# Substitutions in a nanobody against a Chromobacterium violaceum esterase

A phenylalanine at the end of a short helix marked the centre of the site on this target, a predicted esterase of the alpha/beta hydrolase fold from Chromobacterium violaceum. The binder was a 122-residue nanobody. All structures and binding effects described here were computed, not measured.

Target sequence: MIAHSLGCIAVAHYAQCRPDRIAGALLVAPADVERAFVPAELMNFAPVPRHPLPFPSKIVASSNDPFCKTARAARLAGYWQAPITWLQHAGHINADSGHQQWEEGWPLLRQLAWRAQRHLESRTVASATG

Starting nanobody: QVQLVESGGGVVQAGGSLRLSCAASGSDSFPLVMAWYRQAPGNVRRLVAAIGFTGGTTNYEDSVRGRFTISRDNAENTVSLQMNSLKPEDTAIYYCNVITFDPGSGSVVESWGQGTQVTVSS

The two are predicted to dock like this:
């Protein structure tokens, strides 16, 4: 699964209720919904879950994201136990920042897909009933 | 796709109460944020109240704070708005709004109800 911005926060909430529905997640430019002066429409995505994600995950964060400071992205990584890959000066990692066709994303997505496949295989072996 | 069914609107005297209800159904989507908006004639649709998935985070328009209470039932995917001490300026069409997570796309999706009229007579 690939999620961007608010979708990253949504994945974290969804995972608490449906942990078996996601094999792995690439979380691109998570939005900081707990920052000061958050628009009213975003306040209800808080509090963010502060627990490890129950599937392999990776955060891709930008050093100058206007919607999430580096310290905040690192904090999310700690909560979710999701390793961060940093892009320098990538803005919010979207079409406006020139990332509509993002070359560096394909290797990260392949890495995550391989980890997600091993996670699914370990789940099946551990159940021993299947 | 999420289907939203609103109920509870009507005509009430100033100082009275109404309870709006909205049920979300029909999809494997995950309701994250449930909200009520309202639109008076000649005005834009504005947020009245919103409630997050855990039910602990609520947000209210200043003019309704202390008079209106939003709540949700996650088992029934229902959001309610208890409206007390109603004033003529609360007269509007009230819309249920739901933001769901779509695990297929990894995105959030916004859905709207058809609206229910609330009229507060002086």
């Amino acid at each position: 699964m690939i999620a961007h911005s608010l979708g990253c926060i949504a994945v974290a909430h969804y995972a608490q209720c449906r942990p078996d529905r996601i094999a792995g997640a690439l979380l691109v430019a998570p939005a900081d919904v707990e920052r000061a002066f958050v628009p009213a429409e975003l306040m209800n995505f808080a509090p963010v879950p502060r627990h490890p994600l129950p599937f392999p995950s990776k955060i891709v964060a930008s050093s100058n994201d206007p919607f999430c400071k580096t310290a905040r992205a690192a904090r999310l990584a700690g909560y979710w136990q999701a390793p961060i890959t940093w892009l320098q000066h990538a803005g919010h990692i979207n079409a406006d920042s020139g990332h509509q066709q993002w070359e560096e994303g394909w290797p990260l997505l392949r890495q995550l897909a391989w980890r997600a496949q091993r996670h699914l295989e370990s789940r099946t072996v551990a159940s021993a009933t299947g | 796709q999420v289907q939203l069914v609103e109920s509870g609107g009507g005509v009430v005297q100033a100082g009275g109460s109404l309870r709006l209800s909205c049920a979300a159904s029909g999809s494997d989507s995950f309701p994250l944020v449930m909200a009520w908006y309202r639109q008076a004639p000649g005005n834009v649709r504005r947020l009245v109240a919103a409630i997050g998935f855990t039910g602990g985070t609520t947000n209210y328009e200043d003019s309704v704070r202390g008079r209106f209470t939003i709540s949700r039932d996650n088992a029934e995917n229902t959001v309610s708005l208890q409206m007390n001490s109603l004033k003529p300026e609360d007269t509007a069409i009230y819309y249920c709004n739901v933001i769901t997570f779509d695990p297929g796309s990894g995105s959030v999706v916004e859905s709207w109800g058809q609206g229910t009229q609330v009229t507060v007579s002086s």

Numbering is sequential along each chain and follows no antibody scheme.

In the starting model, that phenylalanine, target F45, lay against binder L32, V33 and I99, while CDR2 hydrogen-bonded to its neighbour N44. Another target helix presented A10, V11, Y14 and C17 to binder F30, L32, F53, F101 and P103, and binder D28 formed a salt bridge with target R21. Each mutant was compared with the baseline, the best design up to that point.

## P103W

With P103W made in CDR3, predicted recognition of the target deteriorated sharply. The proline had rested against target Y14, whereas the tryptophan mutant could not be placed reliably. Proline is compact and restricts the backbone, so extra bulk, a looser loop or both may have been responsible.

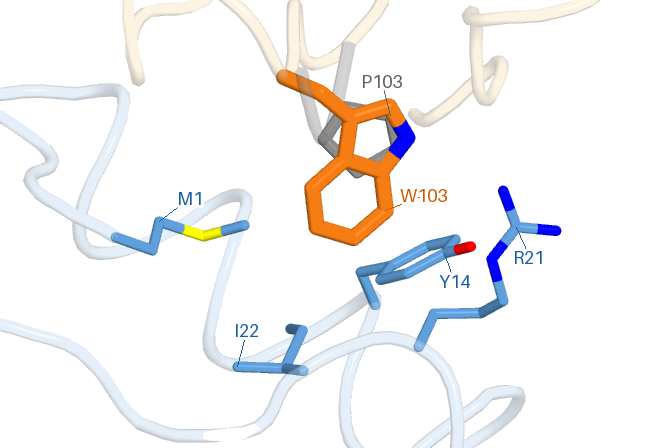
P103W, with the old side chain in gray, the new one in orange, and target M1, Y14, R21 and I22 in blue. Each close-up shows one of several predicted models, with close polar atoms joined by dashes; the text counts only contacts that most of the models share.

## G52Y

The computed outcome of G52Y was a greatly destabilized complex. This CDR2 glycine had only grazed target N44, and with tyrosine no dependable binding geometry emerged. A large, rigid ring probably did not fit the space available.

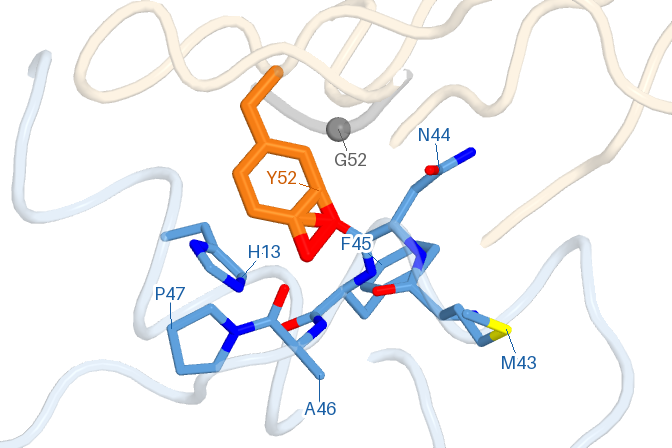
G52Y with target H13, N44, F45 and P47.

## F101S

In terms of predicted binding, F101S made the nanobody far inferior to the baseline. From CDR3, the phenylalanine had covered target M1, A10, V11 and Y14; the serine mutant had no convincing placement. A small polar side chain presumably could not replace the ring on this hydrophobic patch.

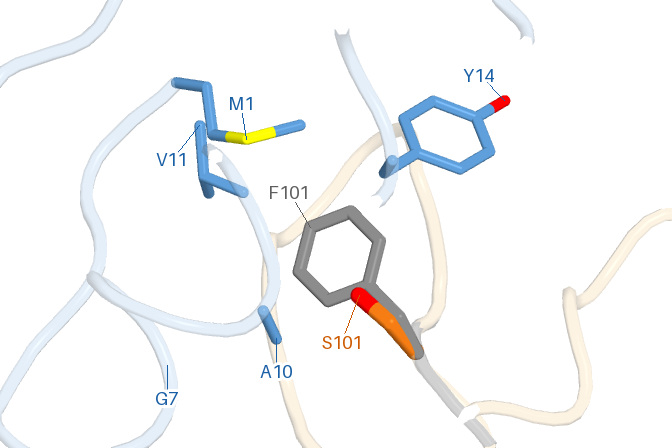
F101S laid onto the earlier design's pose, with target M1, A10, V11 and Y14.

## G52F

Once G52F was introduced, the modelled interaction weakened. Glycine's glancing contact with target N44 gave way to an uncertain arrangement of the two proteins. The penalty was milder than with tyrosine, but its persistence without the hydroxyl suggested that the ring itself was awkward here.

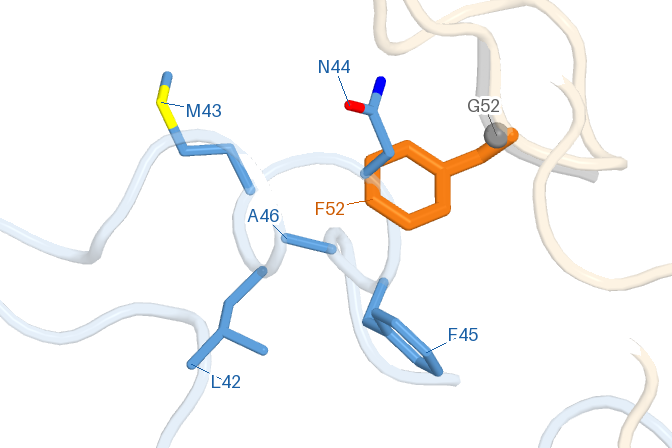
G52F laid onto the earlier design's pose, with target M43, N44 and F45.

## A50H

The A50H mutant was predicted to bind less tightly than the baseline. This CDR2 alanine had hydrogen-bonded through its backbone to target N44, and the histidine model was too uncertain to assign contacts. A backbone bond requires close approach, which an imidazole ring may have obstructed.

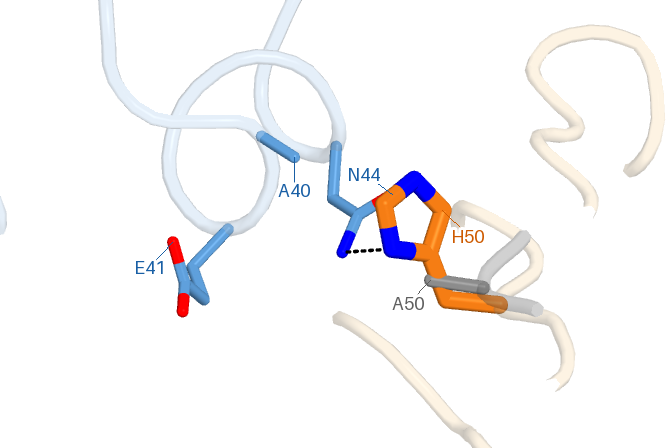
A50H with target A40, E41 and N44.

## L32I

With L32I in CDR1, the target was expected to be held much more weakly. Leucine had lain against target A10 and F45, yet its isomer yielded no trustworthy complex. Shape was the likely cause, since isoleucine is similarly hydrophobic but branches closer to the backbone.

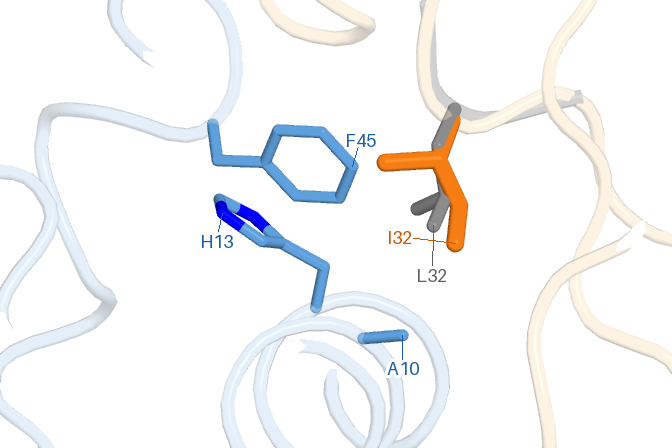
L32I laid onto the earlier design's pose, with target A10, H13 and F45.

## F101N

When F101N was made, computed recognition of the target deteriorated severely. Where phenylalanine had engaged target M1, A10, V11 and Y14, asparagine left no well-defined interface. Although larger than serine, it probably suited that apolar surface just as poorly. The starting design remained the baseline.

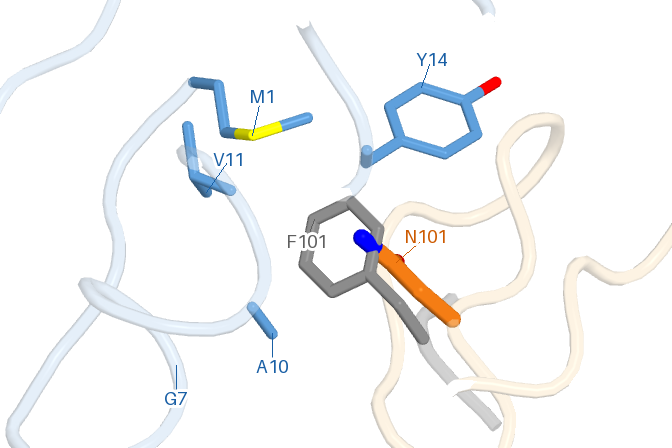
F101N laid onto the earlier design's pose, with target M1, A10, V11 and Y14.

## I99Y

The predicted outcome of I99Y was a more stable complex. Tyrosine kept the contact that this CDR3 isoleucine had made with target F45, and farther along the loop, binder V108 came to rest on target L6. The gain may have reflected aromatic packing, a better-seated CDR3 or both. I99Y was carried forward.

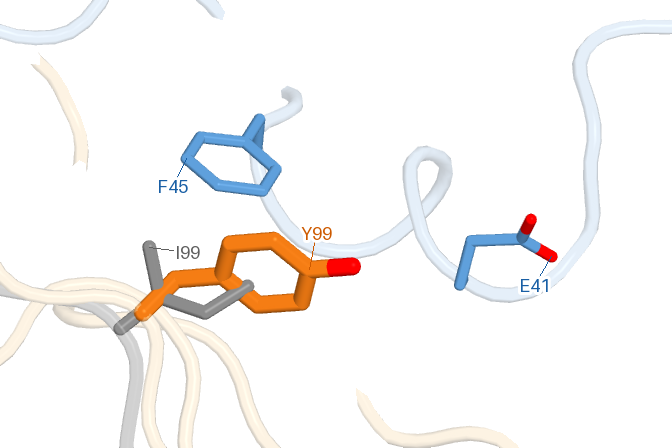
I99Y with target E41 and F45.

## F30Y

As a binder, the F30Y mutant was computed to be inferior to the new baseline. In CDR1, phenylalanine had touched target Y14 and C17, but tyrosine retained only Y14. Accommodating the hydroxyl may have drawn the ring away from the cysteine, and F30 was kept.

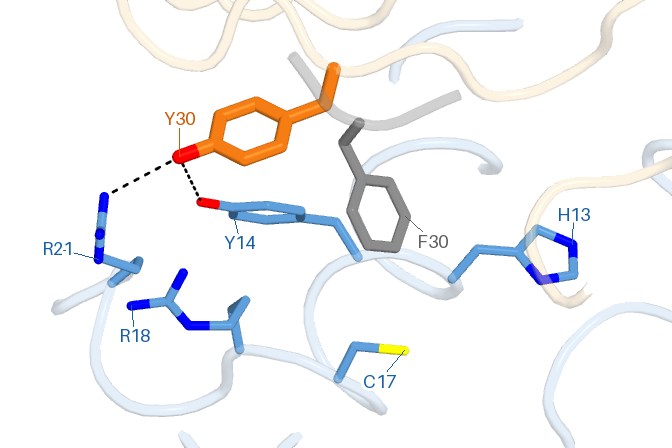
F30Y with target Y14, C17, R18 and R21.

## F101Y

Once F101Y was introduced, the predicted interaction weakened drastically. Phenylalanine's seat on target M1, A10, V11 and Y14 was replaced by no credible docking arrangement. Aromatic character alone was apparently insufficient: the hydroxyl may have clashed, or been buried without a hydrogen-bond partner.

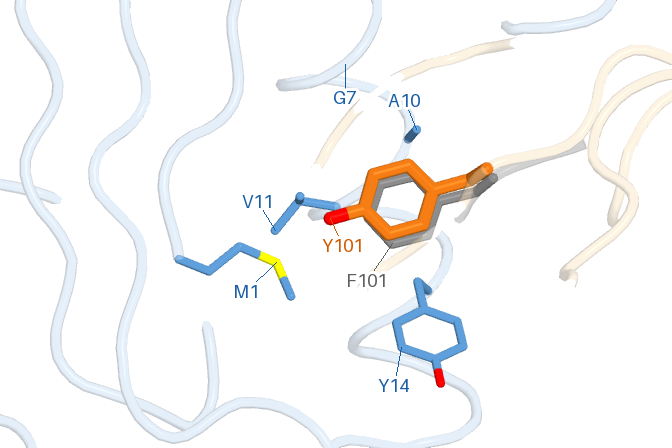
F101Y with target M1, G7, A10, V11 and Y14.

## G52I

The G52I mutant was predicted to bind more tightly than the baseline. Whereas glycine had merely brushed target N44, isoleucine reached H13 and F45, apparently filling a space that had not suited the aromatic rings.

The surroundings rearranged too. Binder L32 gained target Y14, and the framework engaged target N44 through a hydrogen bond from Y37 and packing by L47. In exchange, binder F53 left target C17, and binder T57 lost its backbone hydrogen bond and packing with N44. G52I joined I99Y in the baseline.

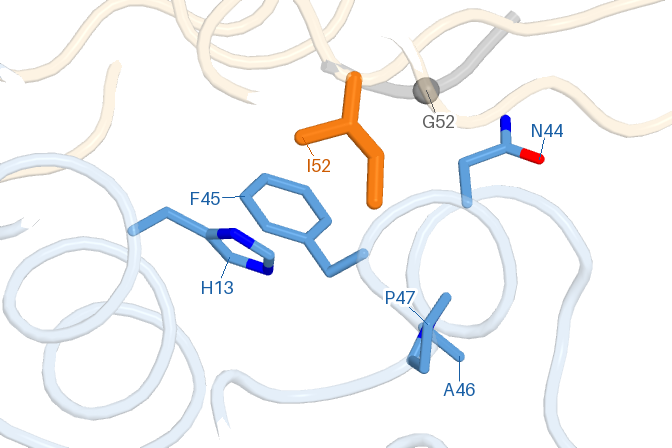
G52I with target H13, N44, F45 and P47.

## S29L

For modelled binding, S29L put the nanobody on par with the baseline. Neither serine nor leucine at this CDR1 position made lasting contact with the target, so the added hydrophobic surface presumably had nothing to work against. The substitution was not kept.

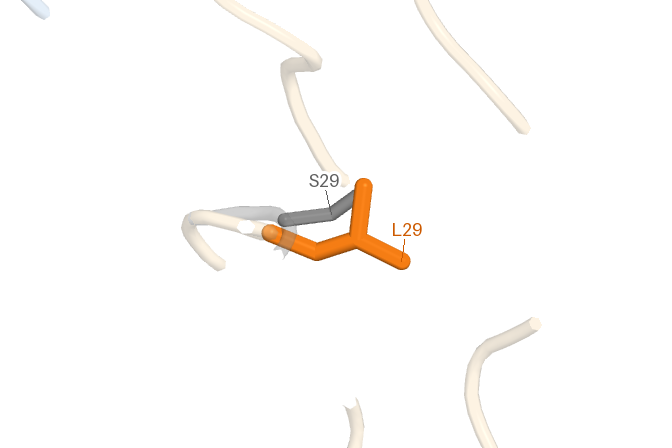
S29L, with no target residue close enough to be drawn.

## P103F

With P103F in place, the target was expected to be held far more weakly. Phenylalanine preserved proline's contact with target Y14 and even added M1, so the contacts did not explain the loss. Together with P103W, this suggested that CDR3 depended on proline's compact shape or backbone constraint.

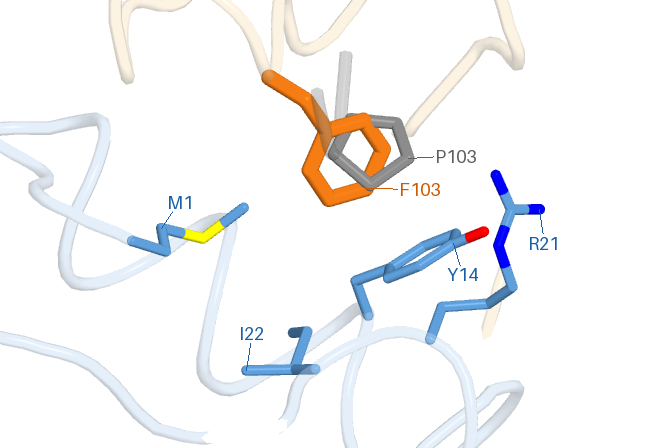
P103F with target M1, Y14, R21 and I22.

## E110P

When E110P was made in CDR3, predicted recognition of the target improved. Glutamate had made no consistent contact, and proline only skimmed target E41. Elsewhere, however, binder Y99 gained a hydrogen bond to E41, binder F53 returned to target C17, and binder L32 shifted from target Y14 to H13.

The benefit therefore looked indirect. Proline may have steadied the loop, or removing a negative charge near E41 may have eased repulsion; this mutant could not separate the two. E110P was added to the baseline.

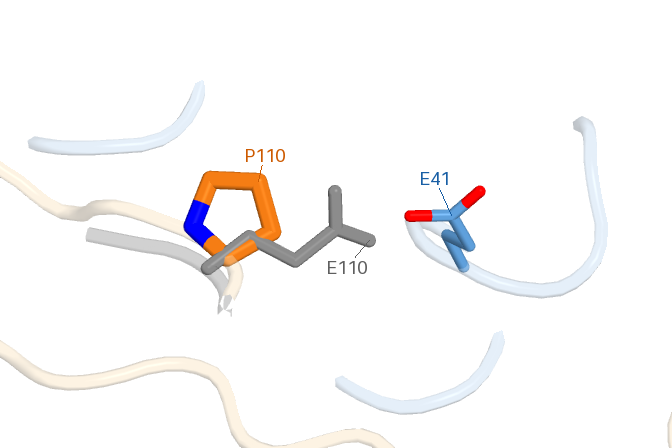
E110P with target E41.

## T57I

The computed outcome of T57I was a complex of essentially unchanged stability. This CDR2 threonine had leaned on target P47, while isoleucine made only faint contact with A46 and P47. Extra hydrophobicity seemed to offer little beside this target loop, and threonine stayed.

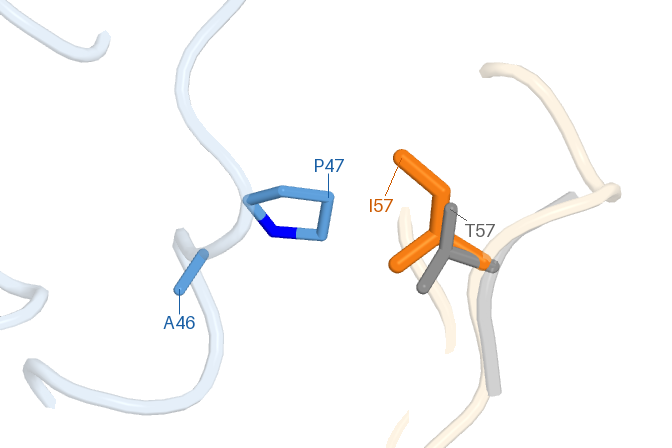
T57I with target A46 and P47.

## V33F

In terms of predicted binding, V33F left the nanobody far inferior to the baseline. The CDR1 valine had contacted target F45, and phenylalanine touched N44 as well. However, binder L32 lost target H13, and binder L47 lost target A40 and N44. The larger ring probably wedged its neighbours off the surface.

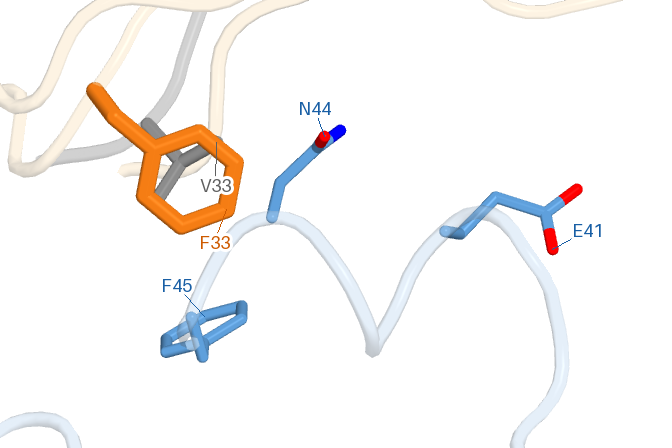
V33F with target E41, N44 and F45.

## The design with G52I, I99Y and E110P

The best design overall combined G52I, I99Y and E110P. It was predicted to bind far better than the starting nanobody, and its interface was modelled with confidence.

Final nanobody: QVQLVESGGGVVQAGGSLRLSCAASGSDSFPLVMAWYRQAPGNVRRLVAAIIFTGGTTNYEDSVRGRFTISRDNAENTVSLQMNSLKPEDTAIYYCNVYTFDPGSGSVVPSWGQGTQVTVSS

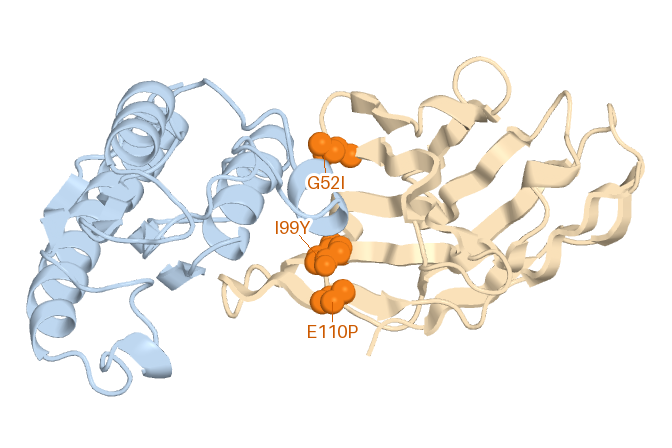
The whole final complex, with the target in pale blue, the binder in pale orange, and the side chains changed by G52I, I99Y and E110P as orange spheres.

## What this target wants from a binder

The predictions favored closely fitted hydrophobic coverage of both target helices. Around target F45, that meant binder leucine at 32, a small valine at 33, isoleucine at 52 and tyrosine at 99. On target M1, A10, V11 and Y14, it meant phenylalanine at 101, with binder P103 beside Y14 and binder F30 spanning Y14 and C17.

Polar partners were favored alongside this core: binder Y99 hydrogen-bonded to target E41, and binder Y37 and N59 to target N44. Near E41, proline was preferred to glutamate at binder position 110.

The predictions argued against polar groups at binder position 101, a ring hydroxyl at 30, isoleucine at 32, and aromatic bulk at 33, 50, 52 or 103. Added hydrophobicity at 29 or 57 brought no expected benefit. Overall, they favored side chains that matched the available space over those that simply touched more of the target.